# Mutating a minibinder against outer membrane protein W

The target is outer membrane protein W from Comamonadaceae.

Target sequence: MKKSNIRRLASLTVLCAITGGAAAQESPWFVRMGATSVQHQSDADIAVGGGAVPGSGLNLSDASALTAEFGYWLTPSVALRGLVGFPLLKTRAEGRGTLAPVGELGKITYAPLVVTATYSFDLGSVKPYVGAGIGYVGITDTKDGALKNLKVDSGFGSVLQVGVDIPIDKTWGVFLDYRKLYWKTKATGTVPAFGGAPAQVDLNPSPSAVTIGVSMRF

Starting binder sequence: MEEVFEKVEKLGKLVGDEKMAEKALEKIEELDKKLKDFPEEKEFFVYNASRYLDKAEEFYKKGNITLKDGRDSFKVIIMFRDYVDRQLN

Predicted starting complex, target first:
Amino acid sequence: MKKSNIRRLASLTVLCAITGGAAAQESPWFVRMGATSVQHQSDADIAVGGGAVPGSGLNLSDASALTAEFGYWLTPSVALRGLVGFPLLKTRAEGRGTLAPVGELGKITYAPLVVTATYSFDLGSVKPYVGAGIGYVGITDTKDGALKNLKVDSGFGSVLQVGVDIPIDKTWGVFLDYRKLYWKTKATGTVPAFGGAPAQVDLNPSPSAVTIGVSMRF
Amino acid sequence: MEEVFEKVEKLGKLVGDEKMAEKALEKIEELDKKLKDFPEEKEFFVYNASRYLDKAEEFYKKGNITLKDGRDSFKVIIMFRDYVDRQLN
């Protein structure tokens, strides 16, 4: 990048900061960043060698991440939002019930991509909102445990979102957000303890995510 | 194999389900007769069954699994026995 382009970018950055604090008109664009805690549902059906494992289940461990959200106000009340998480979400699948003696079945790393539309209620000092949308869960890595060659299907789910924005000024605010992604998936692998028998796990992780953070309108 | 028989009996008394333990022993004895000709499969079964039974006993005693889970572990051992039996054909 030429030196003149760097000065133009720096000038634009300074101008955006100044106008963001002093401008009479609000830009429709915003970003949000926050710390997110995720809990997973532990509903699972586990089969090995073609037979259901009696009394079995699994647990998916909690995860945390930083999340970034980009949004656009279509109207003063309606926004479109896109959200990604970083670092990637990691969860550990542990055997439960009759599979508890087997221990960890494996580890899963995934990346969510969420798009929602929300309606905000302007109550003055607070702006609560509700929304819905679609999420995609990409499986980016798996680590074997009691299941070898662990594979987990990526997929789509529906999202419900509720939250509250607390504006500080025309540019900055803080927020609390809750998203529920309704997502079911399948996992496969082989079980060395059963002579390499194939395993199939039907999962309903359906993560619940709580985020707290800051927002910036620009 | 005697190790597995002892552990099944011990767990049966511990969880109060000696009927399921006896059923599991009967099926394991049936498999053991076939395993005389398959020493690698016998060693594999004994190792994995013993480890599972030891862990099931440990977890039940510590309260990590319920009484029902302890009793259902005999069904898992029978399922494992049935799987090994199918591999011998």

Every structure and outcome here is a computational prediction, and none has been checked in the lab.

## Design 1: V76->R

What happens when arginine replaces a valine on the binder's helix 4?

Prediction: V76->R scores far below the starting baseline. V76 rests against the target's T98, whereas the mutant cannot be placed on the target reliably. A long, charged side chain probably fits badly where a compact, nonpolar one sat. Valine stays.

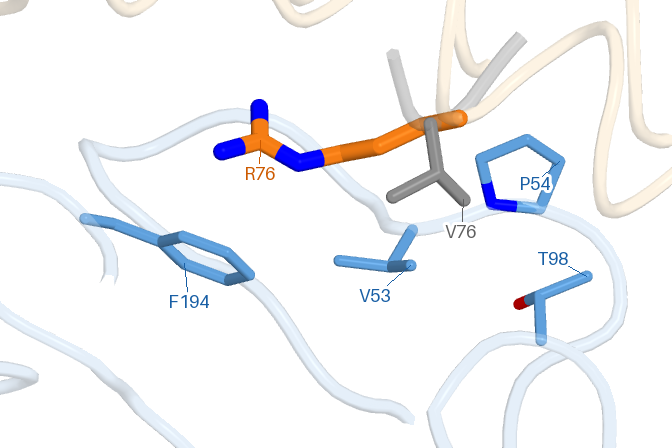
V76->R near target V53, P54, T98 and F194, with the old side chain in gray, the new one in orange and target residues in blue. Here and below, any dashes link polar atoms that lie close in one sampled model; some don't hold up in repeat predictions, and the text doesn't count them.

## Design 2: S73->N

How does a larger polar residue fare one turn earlier on helix 4?

Prediction: S73->N gives a poorer predicted binder and is dropped. S73 only grazes target T98, yet with asparagine the binding arrangement becomes uncertain. Space may be tight, though so faint a contact explains little.

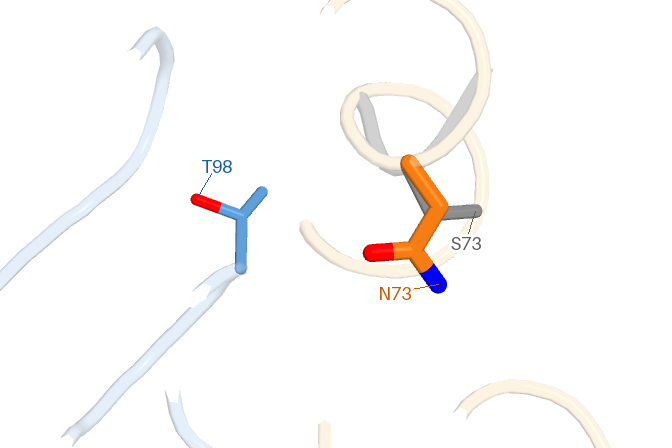
S73->N beside target T98.

## Design 3: K75->I

Can isoleucine stand in for lysine on helix 4?

Prediction: With K75->I, the design scores below the baseline. K75 lies against target P54, and the mutant has no dependable modelled position. Lysine's flexible chain may reach the proline ring in a way that shorter, branched isoleucine cannot. K75 is retained.

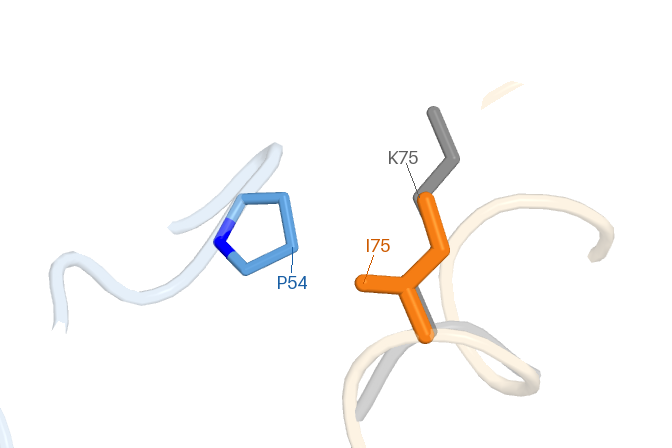
K75->I beside target P54.

## Design 4: A56->V

What does a little more nonpolar bulk do on the binder's helix 3?

Prediction: A56->V makes a far better predicted binder. Alanine hardly reaches P101, in a helix of the target, while valine sits against it. The two extra methyl groups likely close a gap beside the proline ring. This design becomes the baseline.

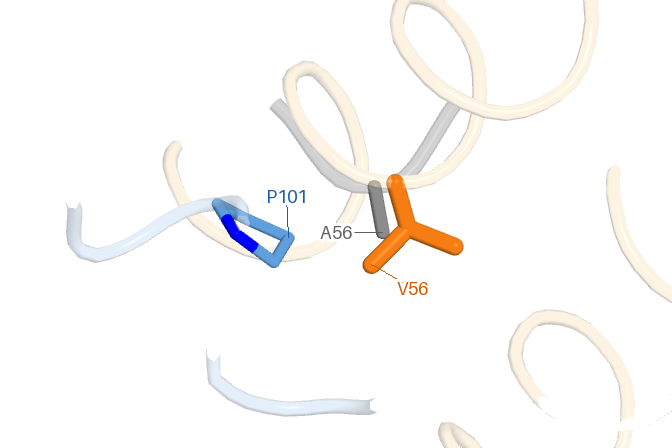
A56->V next to target P101.

## Design 5: V76->A

Does position 76 on helix 4 suit a smaller side chain?

Prediction: V76->A lands far below the new baseline and is discarded. Alanine still meets target T98, but the binder's M79 trades its contact with target V48 for one with P54. Valine's bulk may both fill this spot and hold the neighboring packing in place.

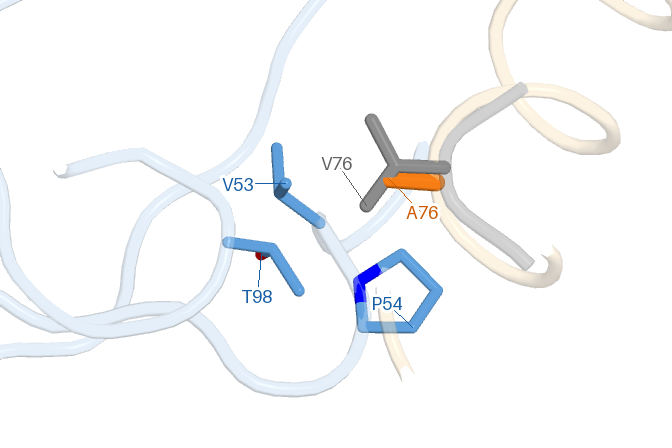
V76->A among target V53, P54 and T98.

## Design 6: D69->A

What if helix 4 gives up the negative charge at position 69?

Prediction: D69->A scores about level with the baseline. Alanine touches target G97 just as aspartate does, and the binder's D72 picks up a contact with target G55. The carboxylate seems dispensable, but the baseline keeps D69.

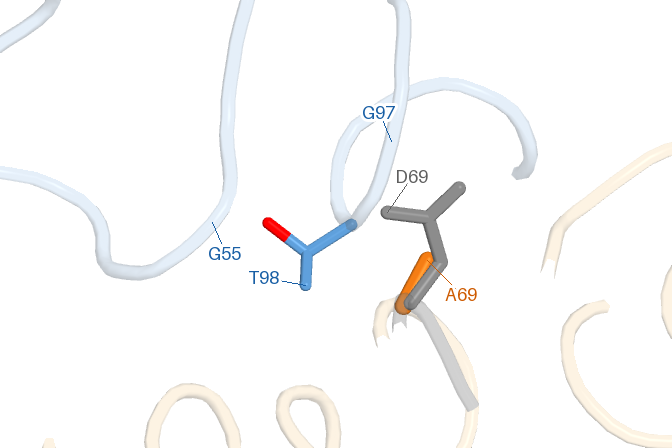
D69->A with target G55, G97 and T98.

## Design 7: D69->Y

And what about an aromatic ring at the same position?

Prediction: D69->Y is a far poorer predicted binder. Tyrosine keeps the contact with target G97 and adds G55, while the binder's M79 loses target V48. The ring may nudge helix 4 out of place, so an added contact need not be a benefit. The mutation is set aside.

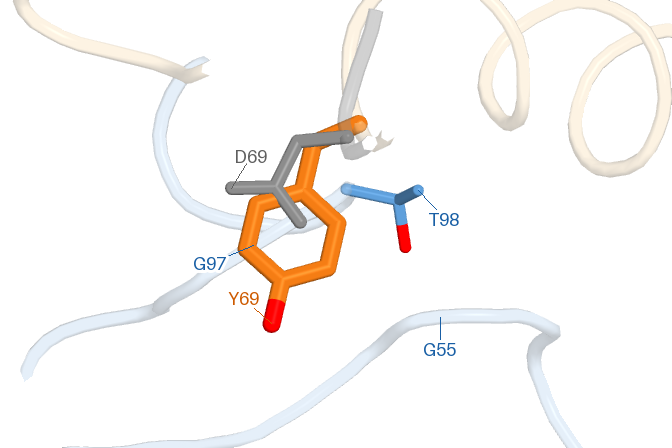
D69->Y with target G55, G97 and T98.

## Design 8: Y52->S

Can serine, which also has a hydroxyl, take over from tyrosine on helix 3?

Prediction: Y52->S falls far below the baseline. Y52 hydrogen-bonds to the backbone of target T98 and leans on P101; with serine, no convincing complex emerges. Serine is probably too short to make that bond, and it has no ring to lay against the proline. Y52 remains.

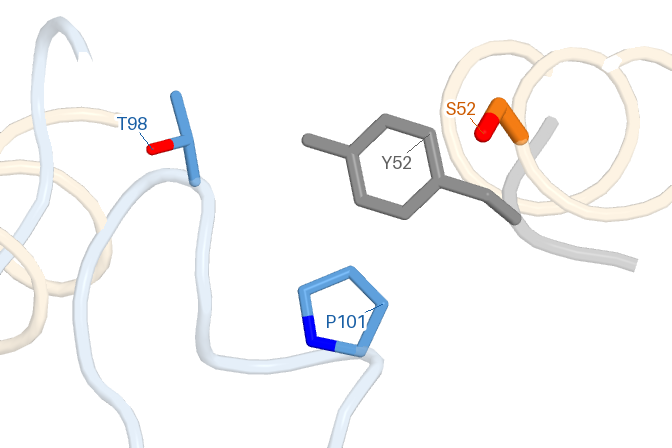
Y52->S, overlaid on the earlier design's pose, near target T98 and P101.

## Design 9: F74->L

Does swapping phenylalanine for leucine on helix 4 matter?

Prediction: F74->L scores above the baseline. Neither residue makes lasting contact with the target, although the binder's D72 now meets target G55. That contact also appears with D69->A, to no clear benefit, so the contacts do not explain the gain. Leucine might alter the binder's internal packing. L74 joins V56 in the baseline.

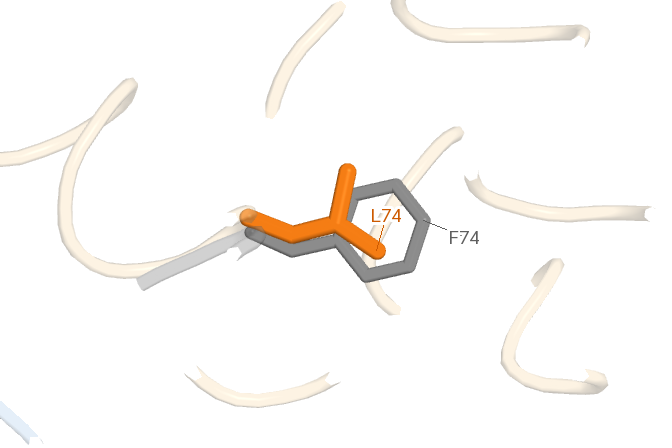
F74->L, with no target residue near enough to draw.

## Design 10: V76->G

What follows from removing the side chain at position 76 altogether?

Prediction: V76->G yields a far poorer predicted binder. Valine's contact with target T98 gives way to a mere brush with P54, and the binder's V56 comes off target P101. As with alanine, lost bulk is a likely cause, and glycine may also loosen helix 4. The baseline is unchanged.

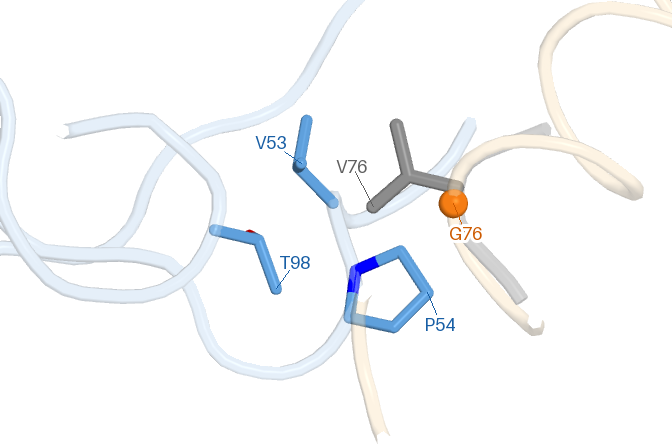
V76->G among target V53, P54 and T98.

## Design 11: F59->Y

How does helix 3 respond to a hydroxyl on the ring of F59?

Prediction: F59->Y roughly ties the baseline and is not carried forward. Both rings cover target A100 and P101, which suggests that the ring does the work and the hydroxyl adds little.

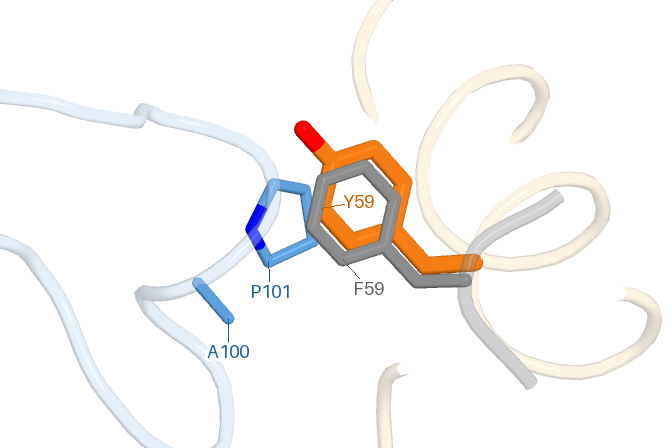
F59->Y against target A100 and P101.

## Design 12: F59->H

Will a smaller, more polar ring serve there?

Prediction: The F59->H design scores about the same as the baseline. Histidine preserves the contacts with target A100 and P101, so a flat ring of modest size seems sufficient. Phenylalanine stays.

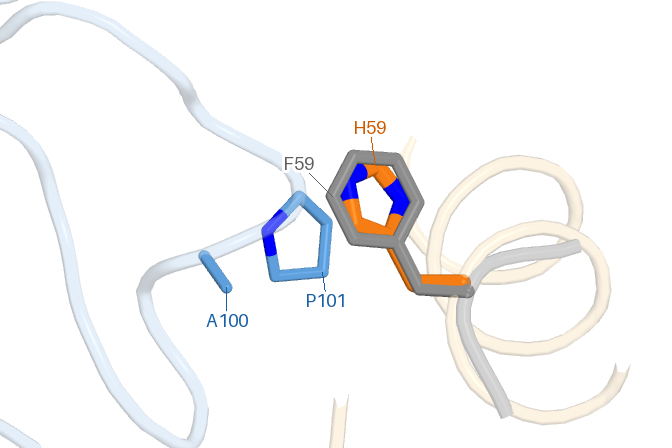
F59->H against target A100 and P101.

## Design 13: F59->W

What about tryptophan's double ring?

Prediction: F59->W scores below the baseline and is dropped. Tryptophan also reaches target A100 and P101, but the binder's Y52 loses its contact with P101. The larger ring may disturb how its neighbors share that proline.

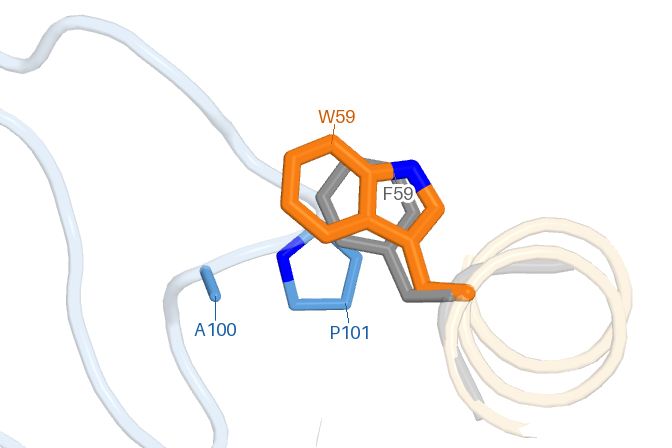
F59->W against target A100 and P101.

## Design 14: R86->F

Near the end of helix 4, what comes of exchanging a positive charge for a ring?

Prediction: R86->F is neither a clearly better nor a clearly poorer predicted binder. Arginine only skims target G49, and phenylalanine finds no consistent partner, so little seems to be lost or gained. R86 is kept.

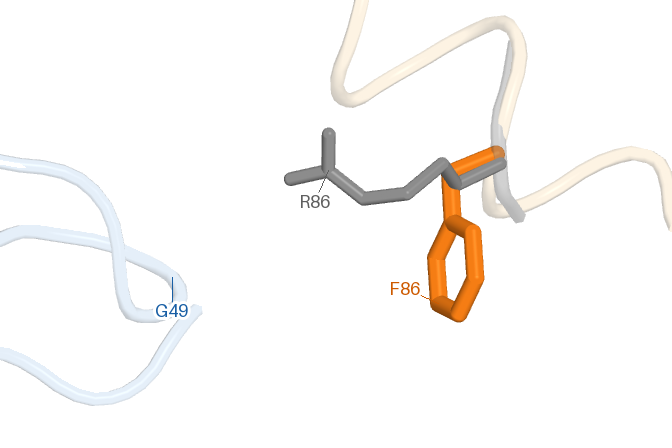
R86->F near target G49.

## Design 15: D69->A

Does alanine at position 69 behave differently with L74 in place?

Prediction: D69->A again comes out about even with the baseline. The contact with target G97 persists and no others change, supporting the idea that this spot needs no charge. The baseline retains aspartate.

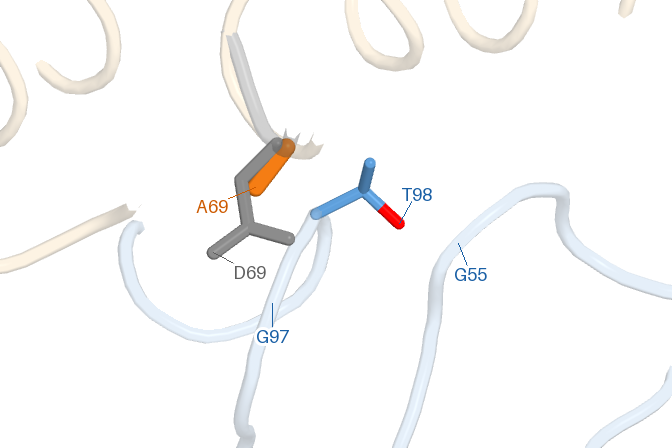
D69->A beside target G55, G97 and T98.

## Design 16: F80->Y

What does a hydroxyl do on the ring of F80, on helix 4?

Prediction: F80->Y produces a better predicted binder and is kept. Phenylalanine contacts target F194, and tyrosine extends along that loop to G195. The binder's Y52 and V76 also gain contact with target F194, and V76 with target V53. In exchange, the binder's F44 leaves target A193, and its Y83 no longer rests on F194. The benefit may come from this regrouping around the target's aromatic ring, as no hydrogen bond from the new hydroxyl to the target is seen.

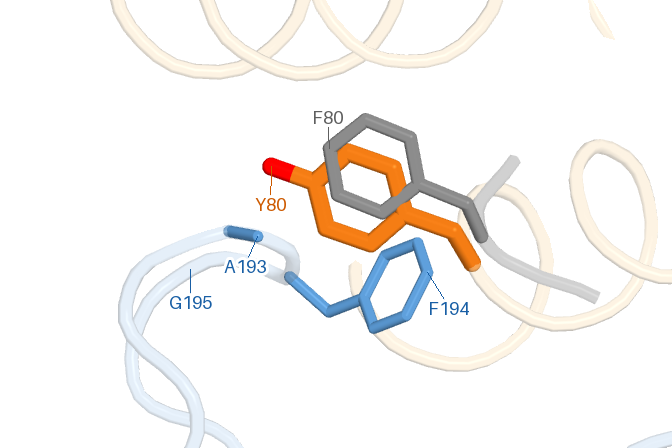
F80->Y alongside target A193, F194 and G195.

## The final design: A56->V, F74->L and F80->Y

Design 16 is the best overall. It carries these three mutations and is a far better predicted binder than the starting design, with a confidently modelled interface.

Final binder sequence: MEEVFEKVEKLGKLVGDEKMAEKALEKIEELDKKLKDFPEEKEFFVYNASRYLDKVEEFYKKGNITLKDGRDSLKVIIMYRDYVDRQLN

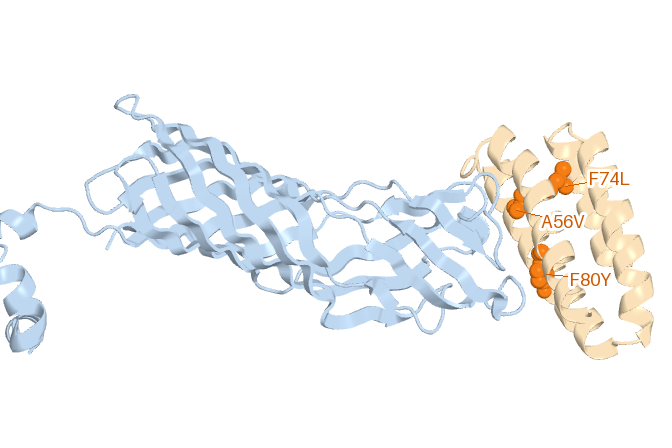
The whole final complex, with the target in pale blue, the binder in pale orange and the side chains that differ from the start as orange spheres.

## What this target wants from a binder

The predictions favor closely fitted, largely nonpolar packing from two binder helices. On helix 3, Y52, K55, V56 and F59 gather around target P101. They favor tyrosine at 52, which also hydrogen-bonds to the target's T98 backbone, and valine over alanine at 56. Position 59 accepts phenylalanine, tyrosine or histidine, while tryptophan scores lower.

Helix 4 meets the target's loops. V76 sits among target V53, P54, T98 and F194, and the predictions strongly prefer it to arginine, alanine or glycine. They also favor tyrosine at 80, against target F194 and G195, and lysine over isoleucine at 75, against target P54. In the final model, the binder's M79 covers target V48 and V53, its Y83 meets target G49, A197 and P198, and its R86 hydrogen-bonds to the G49 backbone. M79 and Y83 are never mutated, so their preferences remain open.

Elsewhere on the binder, position 69 takes aspartate or alanine but fares badly with tyrosine, serine beats asparagine at 73, and leucine helps at 74 without steadily touching the target. Overall, the predictions favor small additions beside target P101 and F194, and argue against shrinking the binder's Y52 or V76 or adding bulk that costs a neighbor its contact.